The target was chorismate mutase from Selenomonadaceae.

Target sequence: MQGIRGAITVENDTKEEIIVAVQKMLKSILSENDITSEDIGAAIFSATDDIKSAFPAFAARQLPGWNLVPLFDAQQLDIENSIRKCIRVLLLVNTDKTQKEIKHIYLGRAATLRPDIH

Starting nanobody (VHH) sequence: QVQLQESGGGLVQPGGSLRLSCAASGDLSSIDFVGWYRQAPGHQRELVAVKIDRDMSVYTESVKGRFTISRDNARKMVYLQMNSLKPEDTAVYYCNAEKFVFGGGYVYSYDYWGQGTQVTVSS

Predicted complex (target, then binder):
């Protein structure tokens, strides 16, 4: 079992932008790590407190094959000067990949969470 | 890389139709997501439509049922069909393409944007 991290930002707190953001993030995680939704034991989302227009889990449920994936939404820690309008996910997956082989996903302004990536 | 150029904007009466086109130079098939955004004077650029995959698209609520995004990889084109246009649809419309890249042990994205095309719905 491995954990796969994802993060993405939205520009506007709207239901549609949240759905697009979550779906882009999840599709990237699955394709880049060669997994399907059947491999996912759980998906744990967090969102910053300026995300109010939709649950990230609602966006995930709209994807084909995600109806049986356990989903959970949490409040992201409110840390001074932290990234705004940000949605994160931790996927717990069944895979033969090692930790070094896992590809974590950082999209939008969340790419700044990896200062070694330019 | 990918360069995007919009066309098809113009002046139209309320209730009219326009089809926006976005021509890509480069390999559109390597693009993970395509979309249309719009910006009215004094407002932030906002989502209009994004094609999530072949069978799924997301639209902002105000355009649902009136606008349709489509993609033709063979012709390297992205389209926005706009029907039943309203004065509140007046804006500059931007084509967007997003490509995922792996580097430094992580996946991130590049966004490509066109220069925009003006749509004006007269009162």
């Amino acid at each position: 079992m491995q954990g796969i991290r994802g993060a993405i930002t939205v520009e506007n707190d709207t239901k549609e932008e949240i759905i697009v953001a979550v779906q882009k993030m999840l599709k990237s995680i699955l394709s880049e790590n060669d997994i399907t939704s059947e491999d996912i034991g759980a998906a744990i989302f967090s969102a910053t407190d300026d995300i109010k227009s939709a649950f990230p889990a609602f966006a995930a449920r709209q994807l084909p094959g995600w109806n049986l994936v356990p989903l959970f939404d949490a409040q992201q820690l409110d840390i001074e000067n932290s990234i705004r309008k940000c949605i994160r996910v931790l996927l717990l997956v069944n895979t033969d990949k090692t930790q070094k082989e896992i590809k974590h996903i950082y999209l939008g302004r969340a790419a700044t969470l990896r200062p070694d990536i330019h | 890389q990918v360069q995007l150029q919009e066309s098809g904007g113009g002046l139209v009466q309320p209730g009219g139709s326009l089809r926006l086109s976005c021509a890509a130079s480069g390999d559109l098939s390597s693009i993970d997501f395509v979309g249309w955004y719009r910006q009215a004077p004094g407002h932030q650029r906002e989502l209009v439509a994004v094609k999530i995959d072949r069978d799924m698209s997301v639209y902002t609520e105000s355009v649902k049922g009136r606008f349709t995004i489509s993609r033709d990889n063979a012709r390297k084109m992205v389209y926005l069909q706009m029907n039943s246009l309203k004065p509140e649809d007046t804006a500059v419309y931007y084509c967007n393409a997003e490509k995922f890249v792996f580097g430094g042990g992580y996946v991130y994205s590049y966004d490509y944007w066109g220069q925009g095309t003006q749509v004006t719905v007269s009162s």

All structures and binding effects described here were computed, not measured.

Trial 1 made the replacement Y108T in the binder's CDR3 (residues are numbered sequentially along each chain), and predicted binding was essentially unchanged. The tyrosine had rested against target I117, whereas the shorter threonine lay against target Y106, A111 and R114. One set of contacts apparently made up for the other. The starting design remained the parent sequence, the best so far and the basis for the next trial.

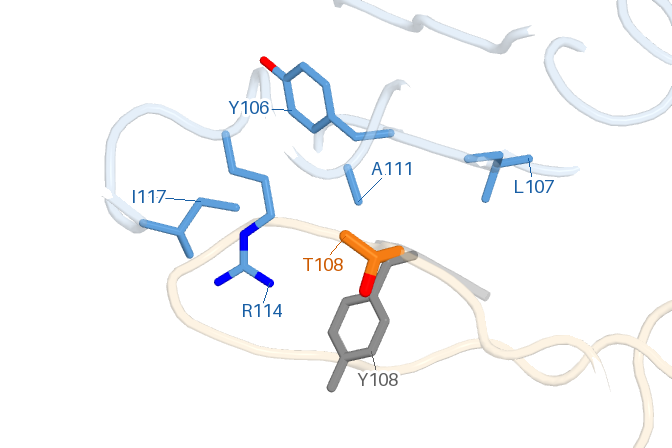
Y108T near target Y106, A111, R114 and I117, with the old side chain in gray, the new one in orange and target residues in blue. Here and below, any dashes link polar atoms that lie close in one sampled model; only those that persist from model to model count as bonds in the text.

Trial 2 combined F33Y + V107F, in CDR1 and CDR3, and greatly reduced predicted binding. Binder Y33 kept the contact with target K24 and added a hydrogen bond to its backbone. Like the valine before it, binder F107 touched target E32, K103 and I105 and formed main-chain hydrogen bonds with target H104 and Y106. Only the contact of binder I52 with target Q23 disappeared, which hardly explained so large an effect. A bulky ring may have suited this strand pairing less well than a β-branched valine, but neither replacement was tested alone.

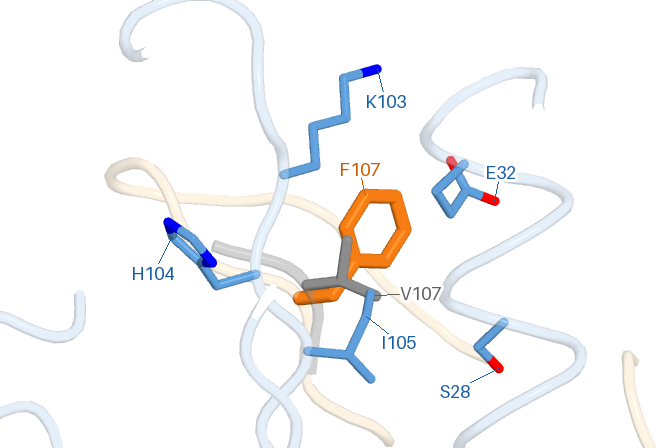
V107F with target E32, K103, H104 and I105.

Trial 3 introduced Y106G in CDR3, and predicted binding was reduced. The binder's tyrosine had lain against target H104, Y106, R114 and I117, while glycine only grazed target H104 and Y106. Removing the side chain both gave up packing and made the backbone more flexible, and either could have weakened the hold of this loop.

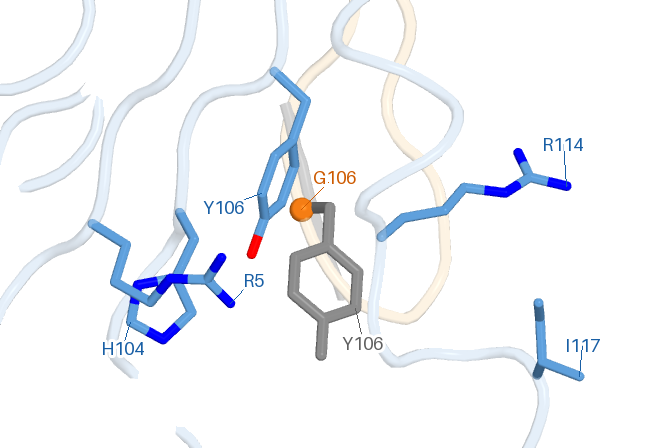
Binder Y106G with target H104, Y106, R114 and I117.

In trial 4, the CDR1 replacement F33E reduced predicted binding. Phenylalanine had packed against target K24, but glutamate hydrogen-bonded to target S28 instead and formed no salt bridge with the lysine. The binder also shifted, losing the hydrogen bond from its R45 to target N12 and the contacts of its L47 and V50 with target E17 and V20, respectively. Binder D32 and E46 came near the like charges of target E32 and E16. A nonpolar ring against the lysine's hydrocarbon chain seemed to seat the binder better than an opposite charge did.

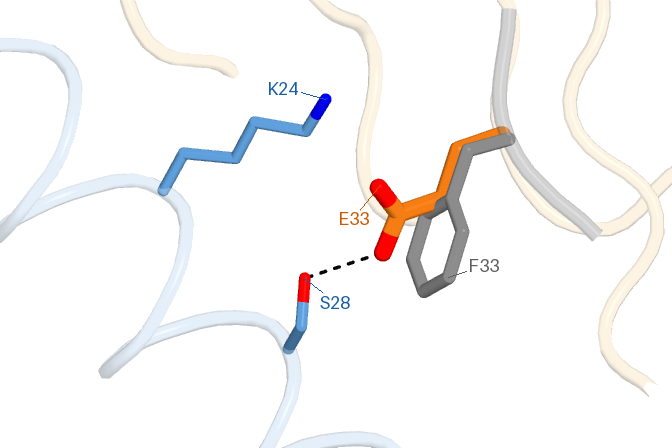
F33E with target K24 and S28, the old binder superimposed on the new pose.

Trial 5 made the replacement F100L in CDR3, and predicted binding improved. Leucine touched the same target residues as phenylalanine, S28 on a helix and L107 on a strand, while binder V58 lost its contact with target E16. These contacts did not account for the gain, although a smaller, more flexible hydrophobic side chain may have fitted more easily between helix and strand. The F100L variant became the parent sequence.

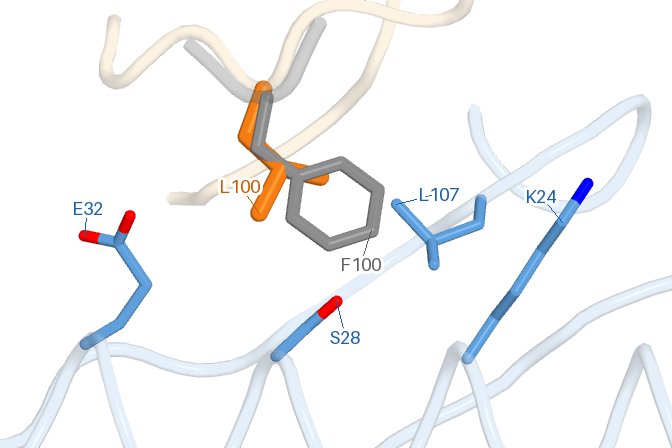
F100L with target K24, S28, E32 and L107.

Trial 6 tested D111S in CDR3 and left predicted binding about the same. Neither aspartate nor serine made a lasting contact with the target, so the charge there probably mattered little. Binder L100 slipped away from target L107 without evident cost. The replacement was not kept.

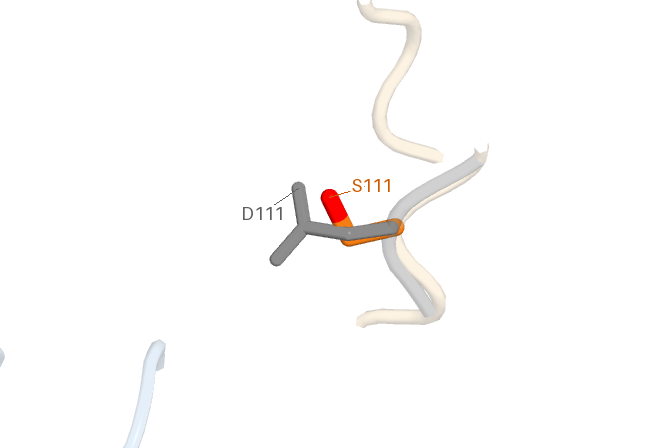
D111S, with no target residue near enough to be shown.

Trial 7 paired M56I + Y108T, in CDR2 and CDR3, and improved predicted binding. Methionine had reached L63 and P64 in a target loop, whereas isoleucine touched only P64. At binder position 108, both the parent's tyrosine and the new threonine lay against target R114. Elsewhere, binder L100 lost its contact with target L107, so added contacts could not explain the gain.

Because Y108T alone had been neutral in trial 1, M56I was the likelier contributor, perhaps because isoleucine has less conformational freedom to lose on binding. That earlier trial lacked F100L, however, and a joint effect remained possible. Both replacements were carried into the parent sequence alongside F100L.

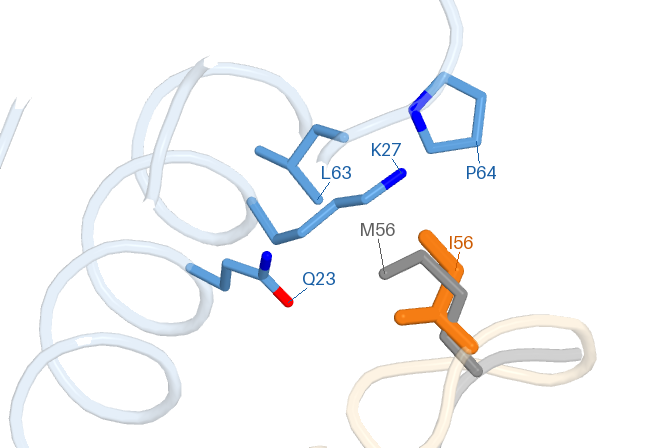
M56I with target Q23, K27, L63 and P64.

With G103P in CDR3, trial 8 left predicted binding essentially unchanged. Glycine had just brushed target R114, and proline made no persistent contact. Hydrogen bonds appeared from binder Y106 to target R114 and from binder T108 to the backbone of target Y106. Neither these bonds nor the stiffness expected of proline gave a net advantage, and glycine was retained.

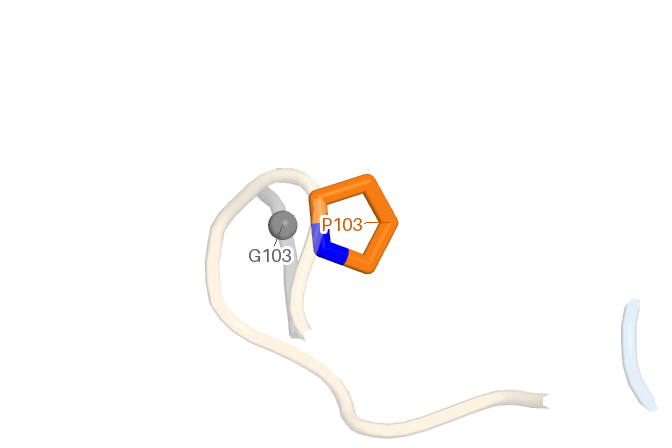
G103P, with no target residue close enough to appear.

Trial 9 placed Y106L in CDR3, and predicted binding held about level. In the parent sequence, this tyrosine spread across target H104, Y106, R114, P115 and D116. Leucine kept only target Y106 and R114, while binder T108 gained a contact with target A111. Set beside the glycine result, this suggested that the position benefited from a side chain but did not require an aromatic ring. The parent sequence stayed as it was.

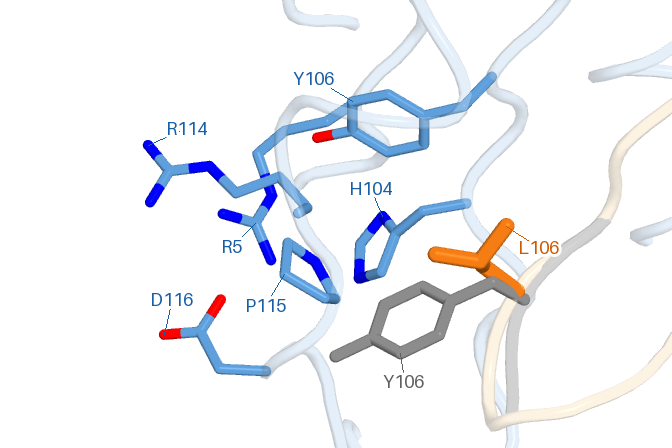
Binder Y106L with target H104, Y106, R114, P115 and D116.

Trial 10 joined F33Y + S109L, in CDR1 and CDR3, and predicted binding was reduced. Binder Y33 still lay against target K24 and added hydrogen bonds to the backbones of target K24 and S28 and to the S28 side chain. Binder S109 had only skimmed target Y106, L107 and G108, whereas leucine settled against L107. Meanwhile, binder Y106 lost target H104 and D116.

F33Y had now appeared in two unfavorable pairs. A hydroxyl must shed water to enter an interface, and its new hydrogen bonds may not have repaid that cost, but the accompanying replacements could also have been responsible.

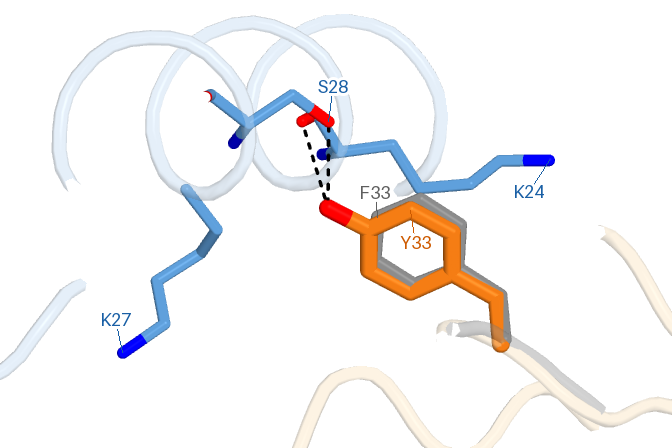
F33Y with target K24, K27 and S28.

In trial 11, Y106S in CDR3 left predicted binding effectively unchanged. Serine gave up the tyrosine's contacts with target H104, P115 and D116, but still touched target Y106 and hydrogen-bonded to target R114. Binder T108 again picked up target A111. Tyrosine, leucine and serine all engaged target Y106 and R114, whereas glycine, tried on an earlier parent sequence, did not. Those contacts, or simply a less flexible backbone, seemed to be what mattered. Tyrosine was retained.

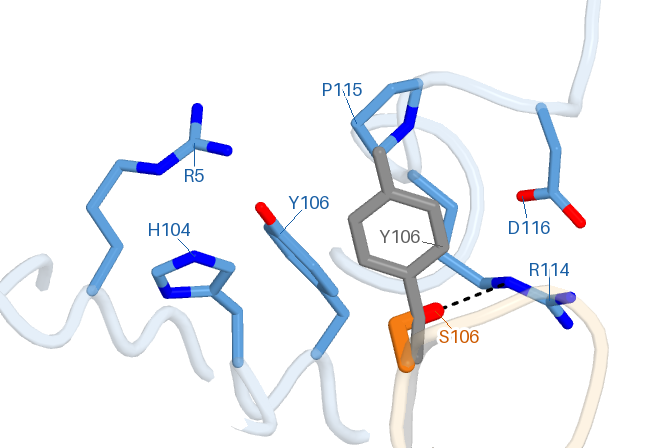
Binder Y106S with target H104, Y106, R114, P115 and D116.

Trial 12 made the CDR2 replacements I52K + Y59D, and predicted binding was greatly reduced. Isoleucine had sat against V20, Q23 and K27 on the target helix, but lysine found no stable partner. Binder position 59 lay at the fringe of target E16 as either tyrosine or aspartate. Binder I56, V58 and Y106 also lost their respective contacts with target P64, I19 and D116. Exchanging a hydrophobic contact for a positive charge near target K27 was a plausible cause, although an aspartate near target E16 could have contributed too.

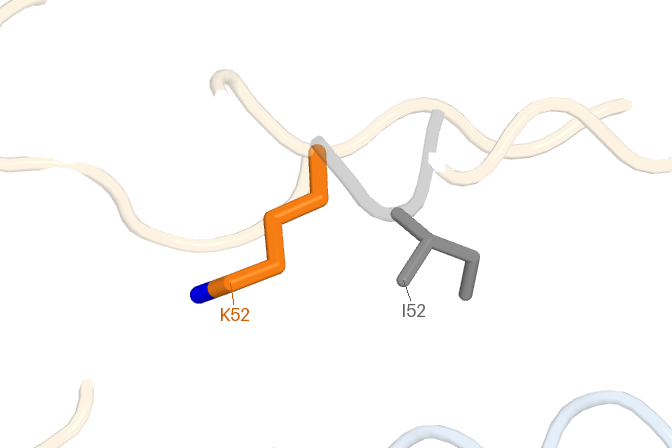
I52K, with the old binder superimposed on the new pose and no target residue near enough to be shown.

Trial 13 brought together L100D + G105N in CDR3 and reduced predicted binding. Aspartate exchanged the leucine's packing against target S28 for a hydrogen bond and put a negative charge close to target E32. Where glycine had only grazed target I102 and H104, asparagine hydrogen-bonded to the backbones of target K100 and I102 and paired its main chain with that of H104. Binder V107 lost its contact with target K103. Charge repulsion and the loss of leucine may have outweighed the new bonds, but the two replacements were not separated.

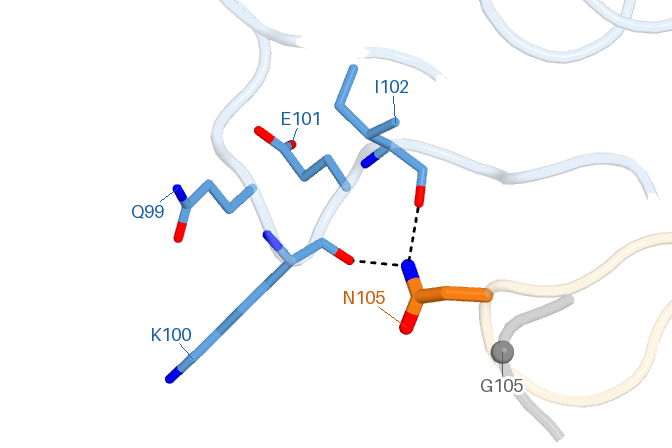
G105N with target Q99, K100, E101 and I102.

Trial 14 tested D32N in CDR1, with no appreciable change in predicted binding. Neither side chain held a contact with the target, which probably explained why removing the charge did little. Elsewhere, binder Y106 traded target H104 and D116 for H118. The replacement was not carried forward.

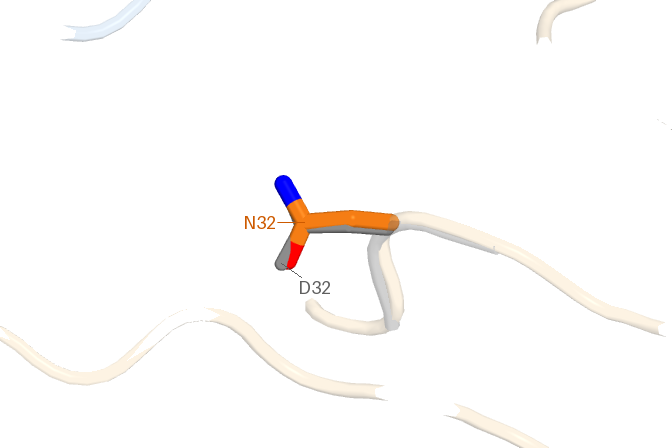
D32N, with no target residue close enough to be drawn.

In trial 15, F102P in CDR3 left predicted binding about where it had been. Phenylalanine had leaned on target K103, while proline made only glancing contact with target E32. Binder G105 gained a main-chain hydrogen bond with target H104. Either that bond compensated for the missing ring or the ring had contributed little. The parent sequence was kept.

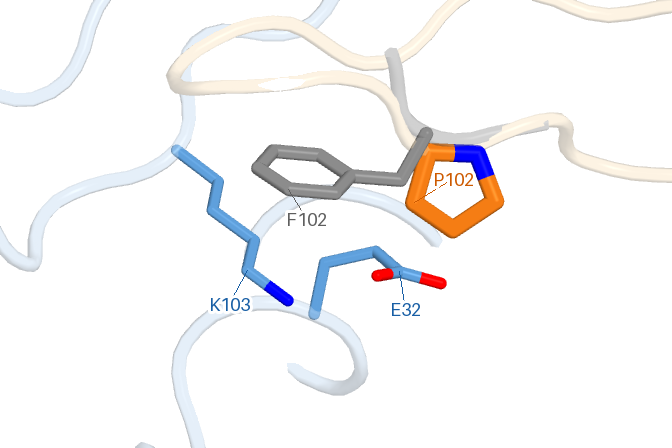
F102P with target E32 and K103.

Trial 16 combined F102I + S109G in CDR3, and predicted binding was essentially unchanged. Isoleucine preserved the contact with target K103 and also reached target E32. Glycine, much like serine, only skimmed target Y106 and L107. Together with the proline result, this suggested that binder position 102 tolerated quite different shapes. Neither replacement was adopted.

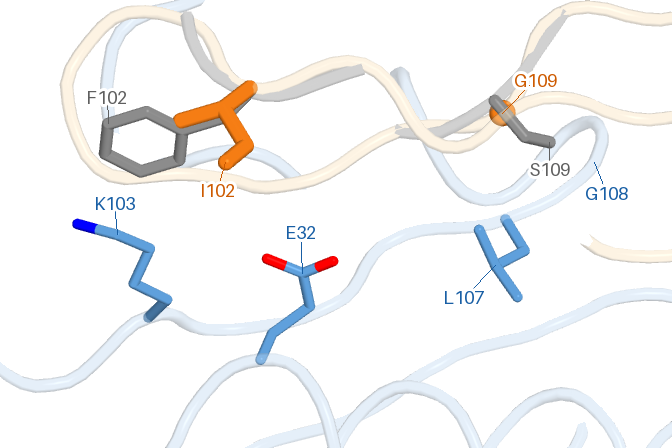
F102I + S109G with target E32, K103, L107 and G108.

Trial 17 introduced V58I in CDR2, and predicted binding stayed about the same. Both side chains rested on I19 and V20 of the target helix. The extra methylene group preserved the hydrophobic match but reached no new partner, and valine was retained.

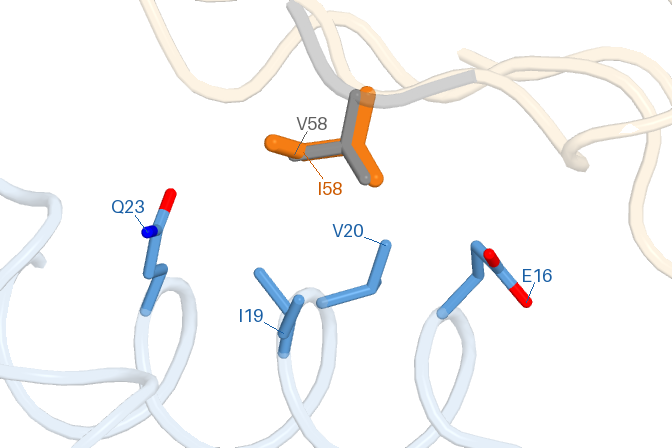
V58I with target E16, I19, V20 and Q23.

The best design overall was the parent sequence established in trial 7, carrying M56I + F100L + Y108T. Its predicted binding was greatly improved over that of the starting design, and its interface was modelled with confidence.

Final sequence: QVQLQESGGGLVQPGGSLRLSCAASGDLSSIDFVGWYRQAPGHQRELVAVKIDRDISVYTESVKGRFTISRDNARKMVYLQMNSLKPEDTAVYYCNAEKLVFGGGYVTSYDYWGQGTQVTVSS

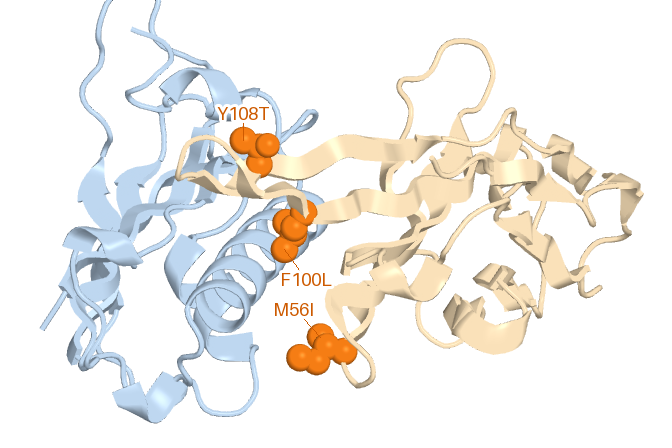
The final complex, with the target in pale blue, the binder in pale orange and the side chains that differ from the start as orange spheres.

The predictions favored a binder that covered the target helix with nonpolar side chains: binder L47, V50, I52 and V58 around target V20, and binder F33 against target K24. Salt bridges from binder D53 and E98 to target K27 and K24 accompanied this patch, while binder V107 paired its backbone with target H104 and Y106. Leucine was preferred to phenylalanine at binder position 100, and isoleucine at 56 was favored together with threonine at 108. Binder position 106 accepted large or small side chains that reached target Y106 and R114, and position 102 was permissive.

The predictions disfavored glutamate at binder position 33 and glycine at 106. Paired replacements also argued, less directly, against lysine at 52, aspartate at 100, tyrosine at 33 and phenylalanine at 107. Variants that added hydrogen bonds did not improve predicted binding, and the gains came with compact, branched side chains at positions that already touched the target.